Designing a minibinder for a bacterial ACT domain-containing protein

The target was a bacterial ACT domain-containing protein, with this sequence: MAVATQKSQSDPVRQFSIFLANKAGRLLELIRILHSRQVHVVALTILDTTDSSIVRMVVDDPDQARAIFHEQAVAHTESTVVAVELGAATELPKVLSSLLEAEINILTTYAFLVRPEARPALCLNLDDNELGAQVLGRGGFKLLGQGDISR

The binder, a helical protein of 94 residues, started as: EEKYLSPEQKIEFNKVAKKFIESFVNYLKEKGISPKIFLKLLKNGLLDGNVFLNLILYALKEEGKDFSKDISPEYRKKLAKEIRNEFIKVLESQ

The site on the target combined a helical face, running from Ala89 to Glu101, with a neighboring strand around Thr109 and the surrounding loops. All structures here were predicted, and every verdict on binding was computed from them rather than measured. Each design added substitutions to the best sequence so far, called the working design.

The first design was Phe24Leu + Lys31Arg, and the prediction was far worse binding. The binder's Phe24 had rested against target Leu92, Pro93 and Leu96, whereas leucine reached only Pro93. Arginine kept the salt bridge to target Glu101, so lost hydrophobic packing seemed the likelier cause.

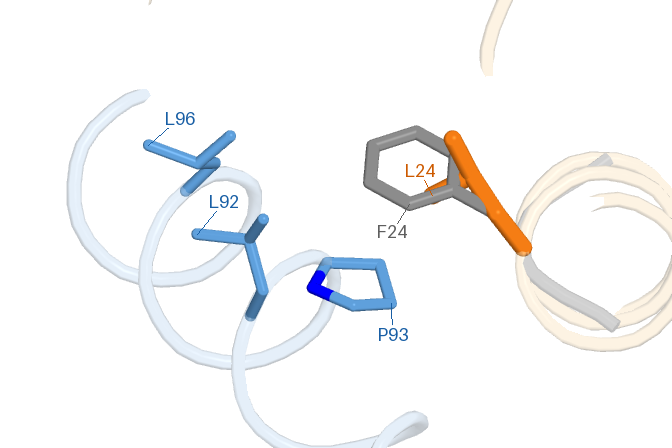
Phe24Leu beside target Leu92, Pro93 and Leu96, with the old side chain gray, the new one orange and the target blue. Dashes in these pictures mark polar contacts in a single prediction; the text counts only contacts that most of the models share.

In the Asn54Pro mutant, predicted binding was diminished. This position in the binder's third helix traded a hydrogen bond to the backbone of target Phe112 for contact with target Val114. Proline, lacking a backbone NH, may also have strained the helix.

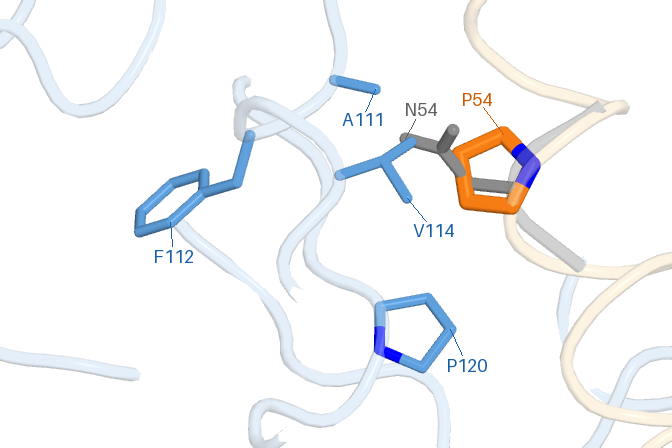
Asn54Pro beside target Ala111, Phe112, Val114 and Pro120.

Asp48Glu + Asn54Val was predicted to benefit binding. The binder's loop residue 48 left target Thr109, Tyr110 and Ala111 to hydrogen bond with target Thr45. Valine gave up the bond to target Phe112 for nonpolar contact with Ala111 and Val114, while binder Val51 settled onto the strand. Closer packing may explain the gain, though neither substitution was tested alone. Both entered the working design.

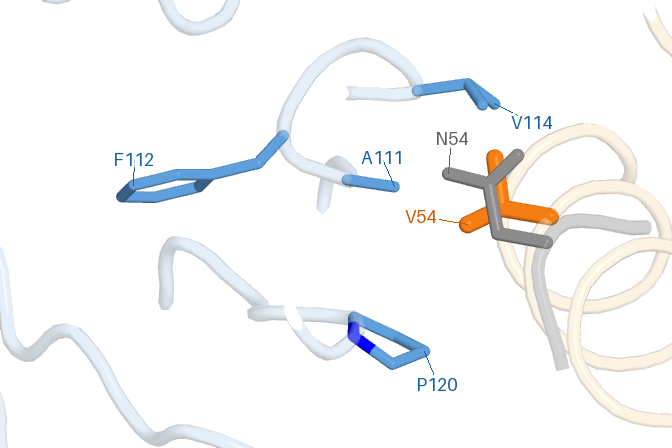
Asn54Val beside target Ala111, Phe112, Val114 and Pro120.

Phe24Leu + Tyr27Trp, in the binder's first helix, greatly weakened predicted binding. The original rings had together covered target Leu92, Pro93, Lys94 and Leu96. The mutant could not be placed reliably on the target, leaving no new contacts to interpret.

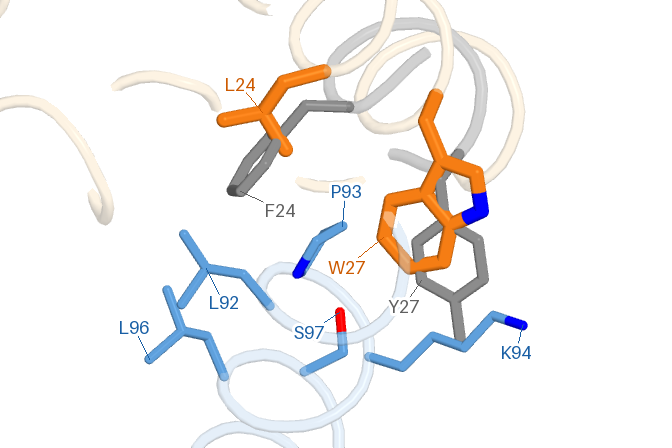
Phe24Leu + Tyr27Trp beside target Leu92, Pro93, Lys94, Leu96 and Ser97.

For Leu46Ile, the computed call was better. This binder loop residue kept its backbone hydrogen bond with target Thr109 and added packing against target Ile106 and Leu107, while binder Leu47 gained contact with target Leu96. Branching nearer the backbone apparently suited the edge of the strand, and Ile46 was carried forward.

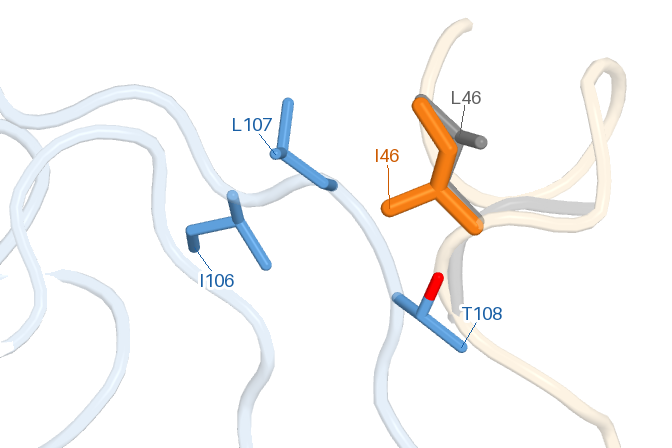
Leu46Ile beside target Ile106, Leu107 and Thr108.

The Phe20Leu + Glu48Ser mutant showed diminished binding in the model. Leucine, in the first helix, retained target Ala89 but lost Leu92. Serine lost the hydrogen bond to target Thr45 and only grazed Thr109. Either shortened side chain could have been responsible.

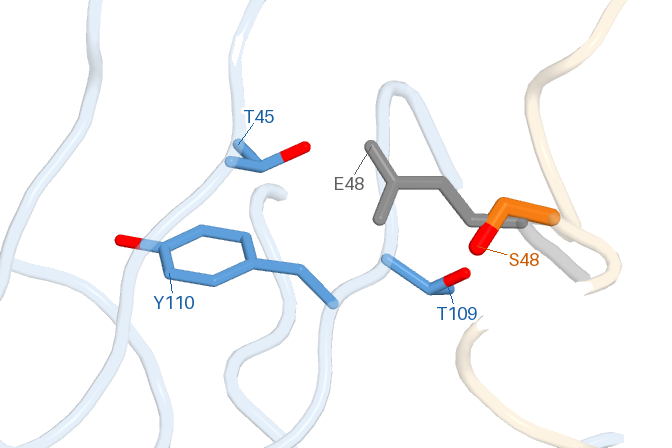
Glu48Ser beside target Thr45, Thr109 and Tyr110.

Relative to the working design, Phe24Leu + Ile46Arg was predicted to be highly detrimental. Leucine again lost target Leu92 and Leu96, and arginine lost target Ile106 while keeping Leu107. New hydrogen bonds formed with target Thr109 and Arg115, but apparently could not make up for the missing nonpolar contact.

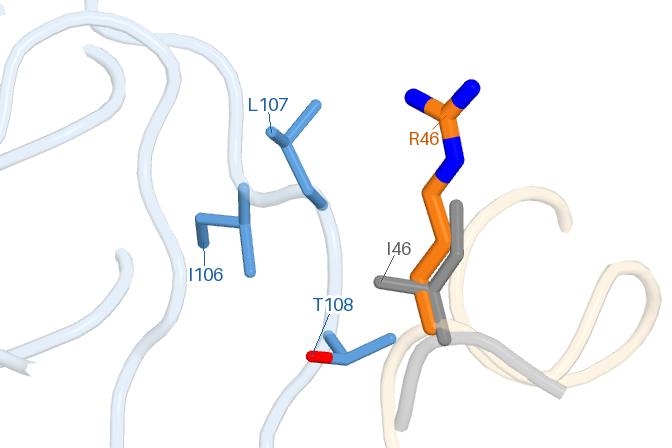
Ile46Arg beside target Ile106, Leu107 and Thr108.

Val51Ile + Leu55Phe, in the binder's third helix, sharply weakened modelled binding. Both larger side chains kept their target partners, including the shared Leu92, while binder Phe24 lost target Leu96. Crowding was plausible, but the contacts did not explain so large a drop.

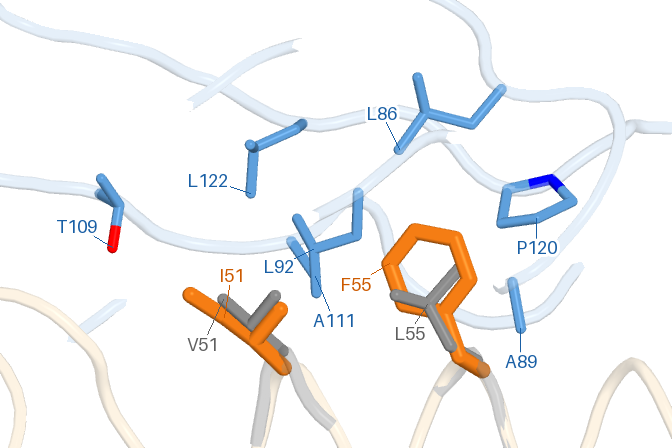
Val51Ile + Leu55Phe beside target Leu86, Ala89, Leu92, Thr109, Pro120 and Leu122.

For Phe20Val + Val54Trp, the prediction was far worse. Valine at 20 no longer reached target Leu92. Tryptophan added target Pro120, but binder Val51 lost target Thr109 and Tyr110, suggesting that the bulky ring lifted its helix off the strand.

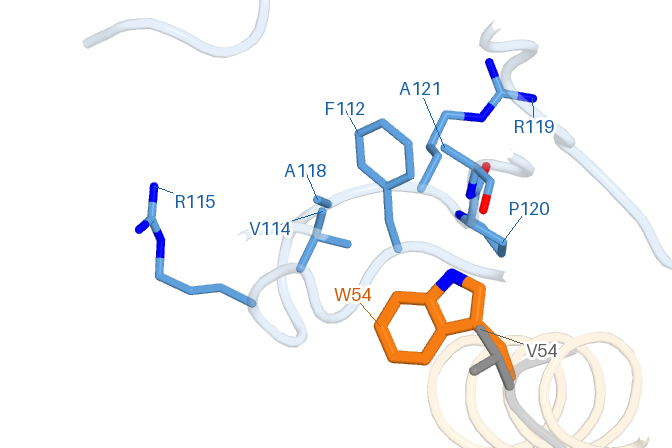
Val54Trp beside target residues including Phe112, Val114 and Pro120.

In the Phe20Tyr + Leu55Gly mutant, predicted binding was enhanced. Tyrosine gave up target Leu92 but hydrogen bonded to the backbone of Ala89. Glycine shed nearly all of leucine's packing against target Leu86, Ala89, Leu92 and Pro120. However, binder Val54 now reached target Pro120, and binder Tyr58 bonded to the backbone of target Leu86. Removing bulk may have let these neighbors settle closer, although the two substitutions' effects could not be separated. Both joined the working design.

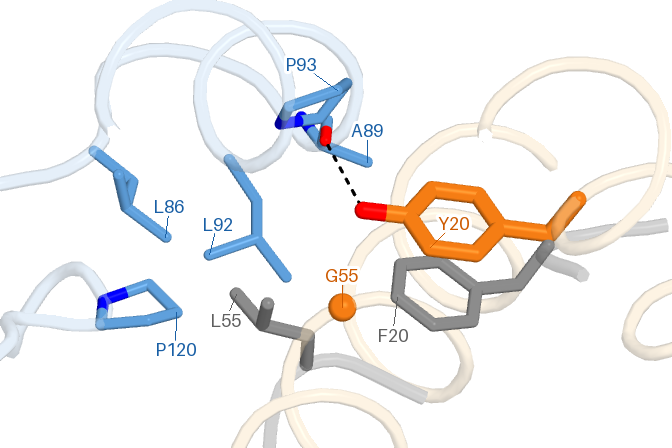
Phe20Tyr + Leu55Gly beside target Leu86, Ala89, Leu92, Pro93 and Pro120.

Phe38Thr + Glu48Leu was computed to be detrimental to binding. Phe38, in the binder's second helix, had covered target Leu96 and Leu100, while threonine made no lasting contact. Leucine could not replace glutamate's hydrogen bond to target Thr45, and binder Lys31 lost its salt bridge. Any of these losses may have mattered.

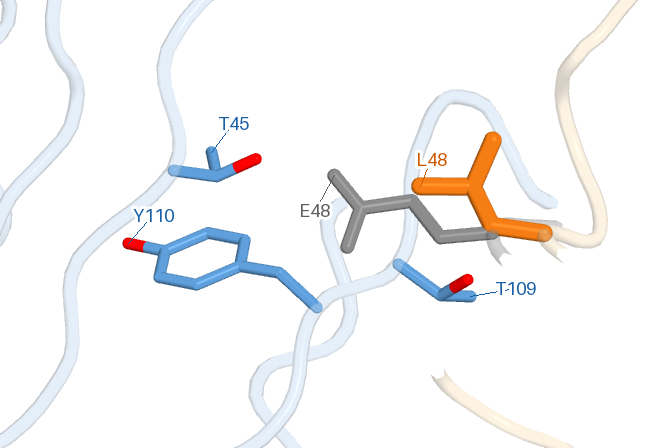
Glu48Leu beside target Thr45, Thr109 and Tyr110.

On its own, Phe24Leu in the binder weakened predicted binding. Leucine held on to target Pro93 but lost Leu92. This isolated the cost of the substitution and suggested that the aromatic ring's reach across the target helix mattered.

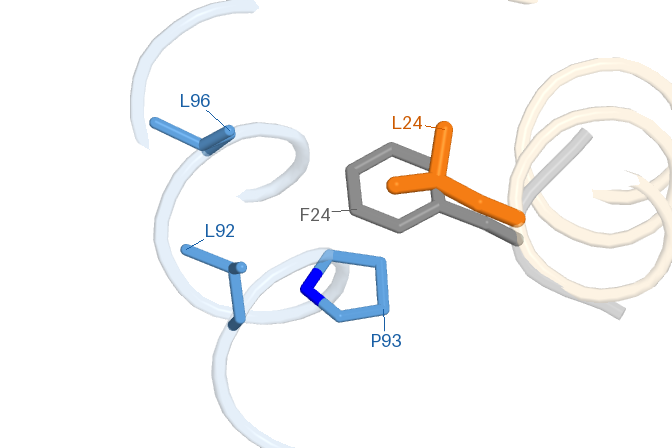
Phe24Leu beside target Leu92, Pro93 and Leu96.

For Phe24Leu + Asn50Pro, the computed call was far worse. Position 24 again lost target Leu92. Binder Asn50 had only brushed target Ala111, and proline made no stable contact, yet the drop exceeded that of Phe24Leu alone. Proline may have distorted the third helix, where binder Val51 lost target Leu122.

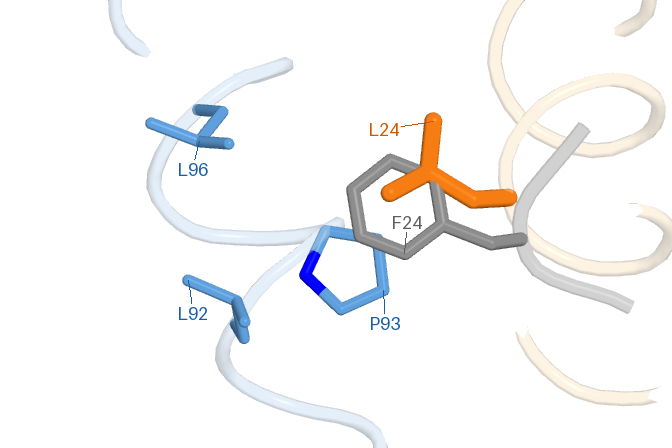
Phe24Leu, from the design with Asn50Pro, beside target Leu92, Pro93 and Leu96.

In the Ile37Lys mutant, predicted binding was essentially preserved. This second-helix position largely let go of target Leu100, but binder Leu41 picked up that contact, perhaps compensating. The substitution was not kept.

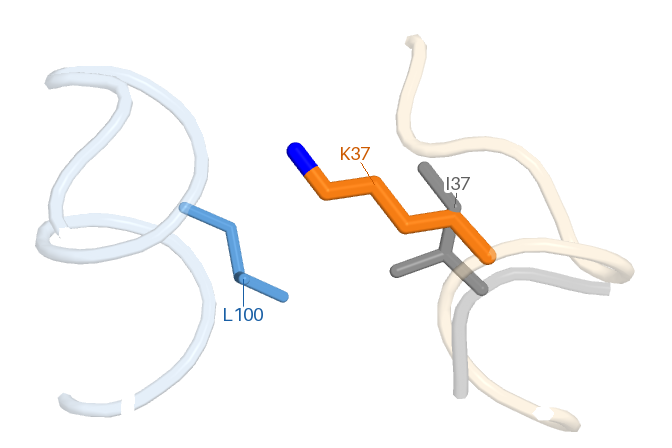
Ile37Lys beside target Leu100.

Glu30Ser + Ser68Val was predicted to be about neutral. Position 30, in the binder's first helix, had no persistent target contact in either form. Loop residue 68 went from skimming target Val114 to packing against it, without evident benefit, and the working design stood.

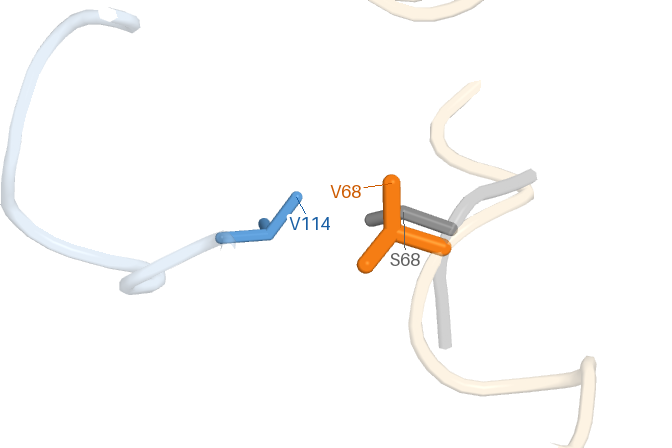
Ser68Val beside target Val114.

Leu47Ile + Tyr58Met in the binder left modelled binding much as it was. Isoleucine kept the loop's contacts with target Leu96 and Thr109. Methionine lost tyrosine's hydrogen bonds to the backbone of target Leu86 and Gly87 but preserved most of its packing. A new backbone bond between binder Glu48 and target Thr109 may have offset the loss. Neither substitution was retained.

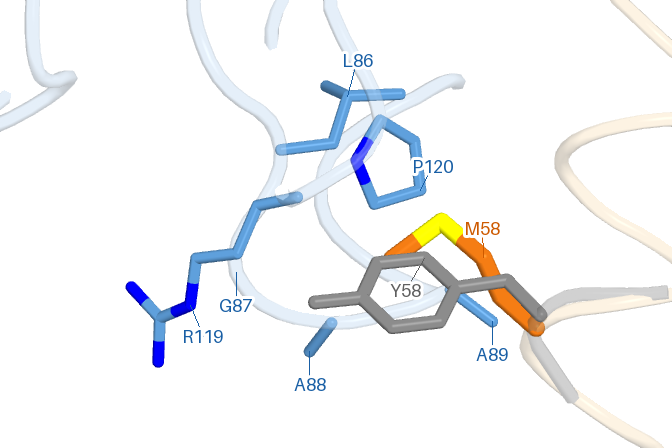
Tyr58Met beside target Leu86, Gly87, Ala88, Ala89 and Pro120.

The best design overall carried Phe20Tyr + Leu46Ile + Asp48Glu + Asn54Val + Leu55Gly. It had a confidently modelled interface and was predicted to bind far better than the start.

Its sequence was: EEKYLSPEQKIEFNKVAKKYIESFVNYLKEKGISPKIFLKLLKNGILEGNVFLVGILYALKEEGKDFSKDISPEYRKKLAKEIRNEFIKVLESQ

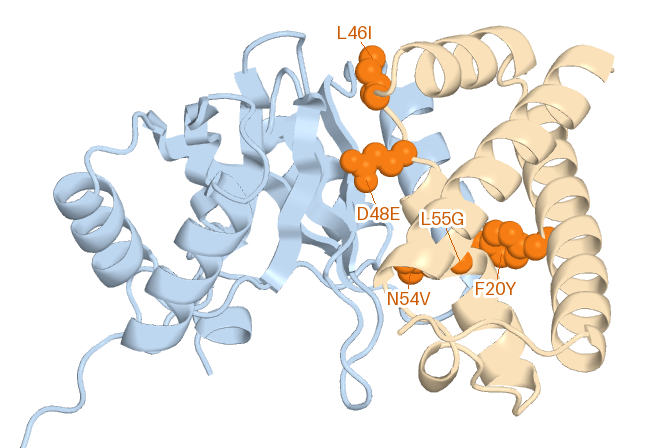
The final complex, with the target pale blue, the binder pale orange and the substituted side chains as orange spheres.

Against this target, the predictions favored broad hydrophobic cover of the helical face, supplied by binder Phe24, Tyr27 and Phe38 and edged by a salt bridge from Lys31. The evidence for a ring was clearest at 24. Along the target strands, they favored a binder with isoleucine at 46, a glutamate at 48 able to reach target Thr45, and compact valines at 51 and 54. Near target Ala89, they favored tyrosine at binder position 20 paired with glycine at 55, while tyrosine or methionine at 58 could cover the adjacent loop. Binder positions 30, 37, 47 and 68 tolerated the changes tried. The predictions argued against leucine at 24 and proline at 50 or 54. With less certainty, because these changes came in pairs, they also disfavored smaller side chains at 20 or 38, arginine at 46, serine or leucine at 48, and added bulk at 51, 54 or 55.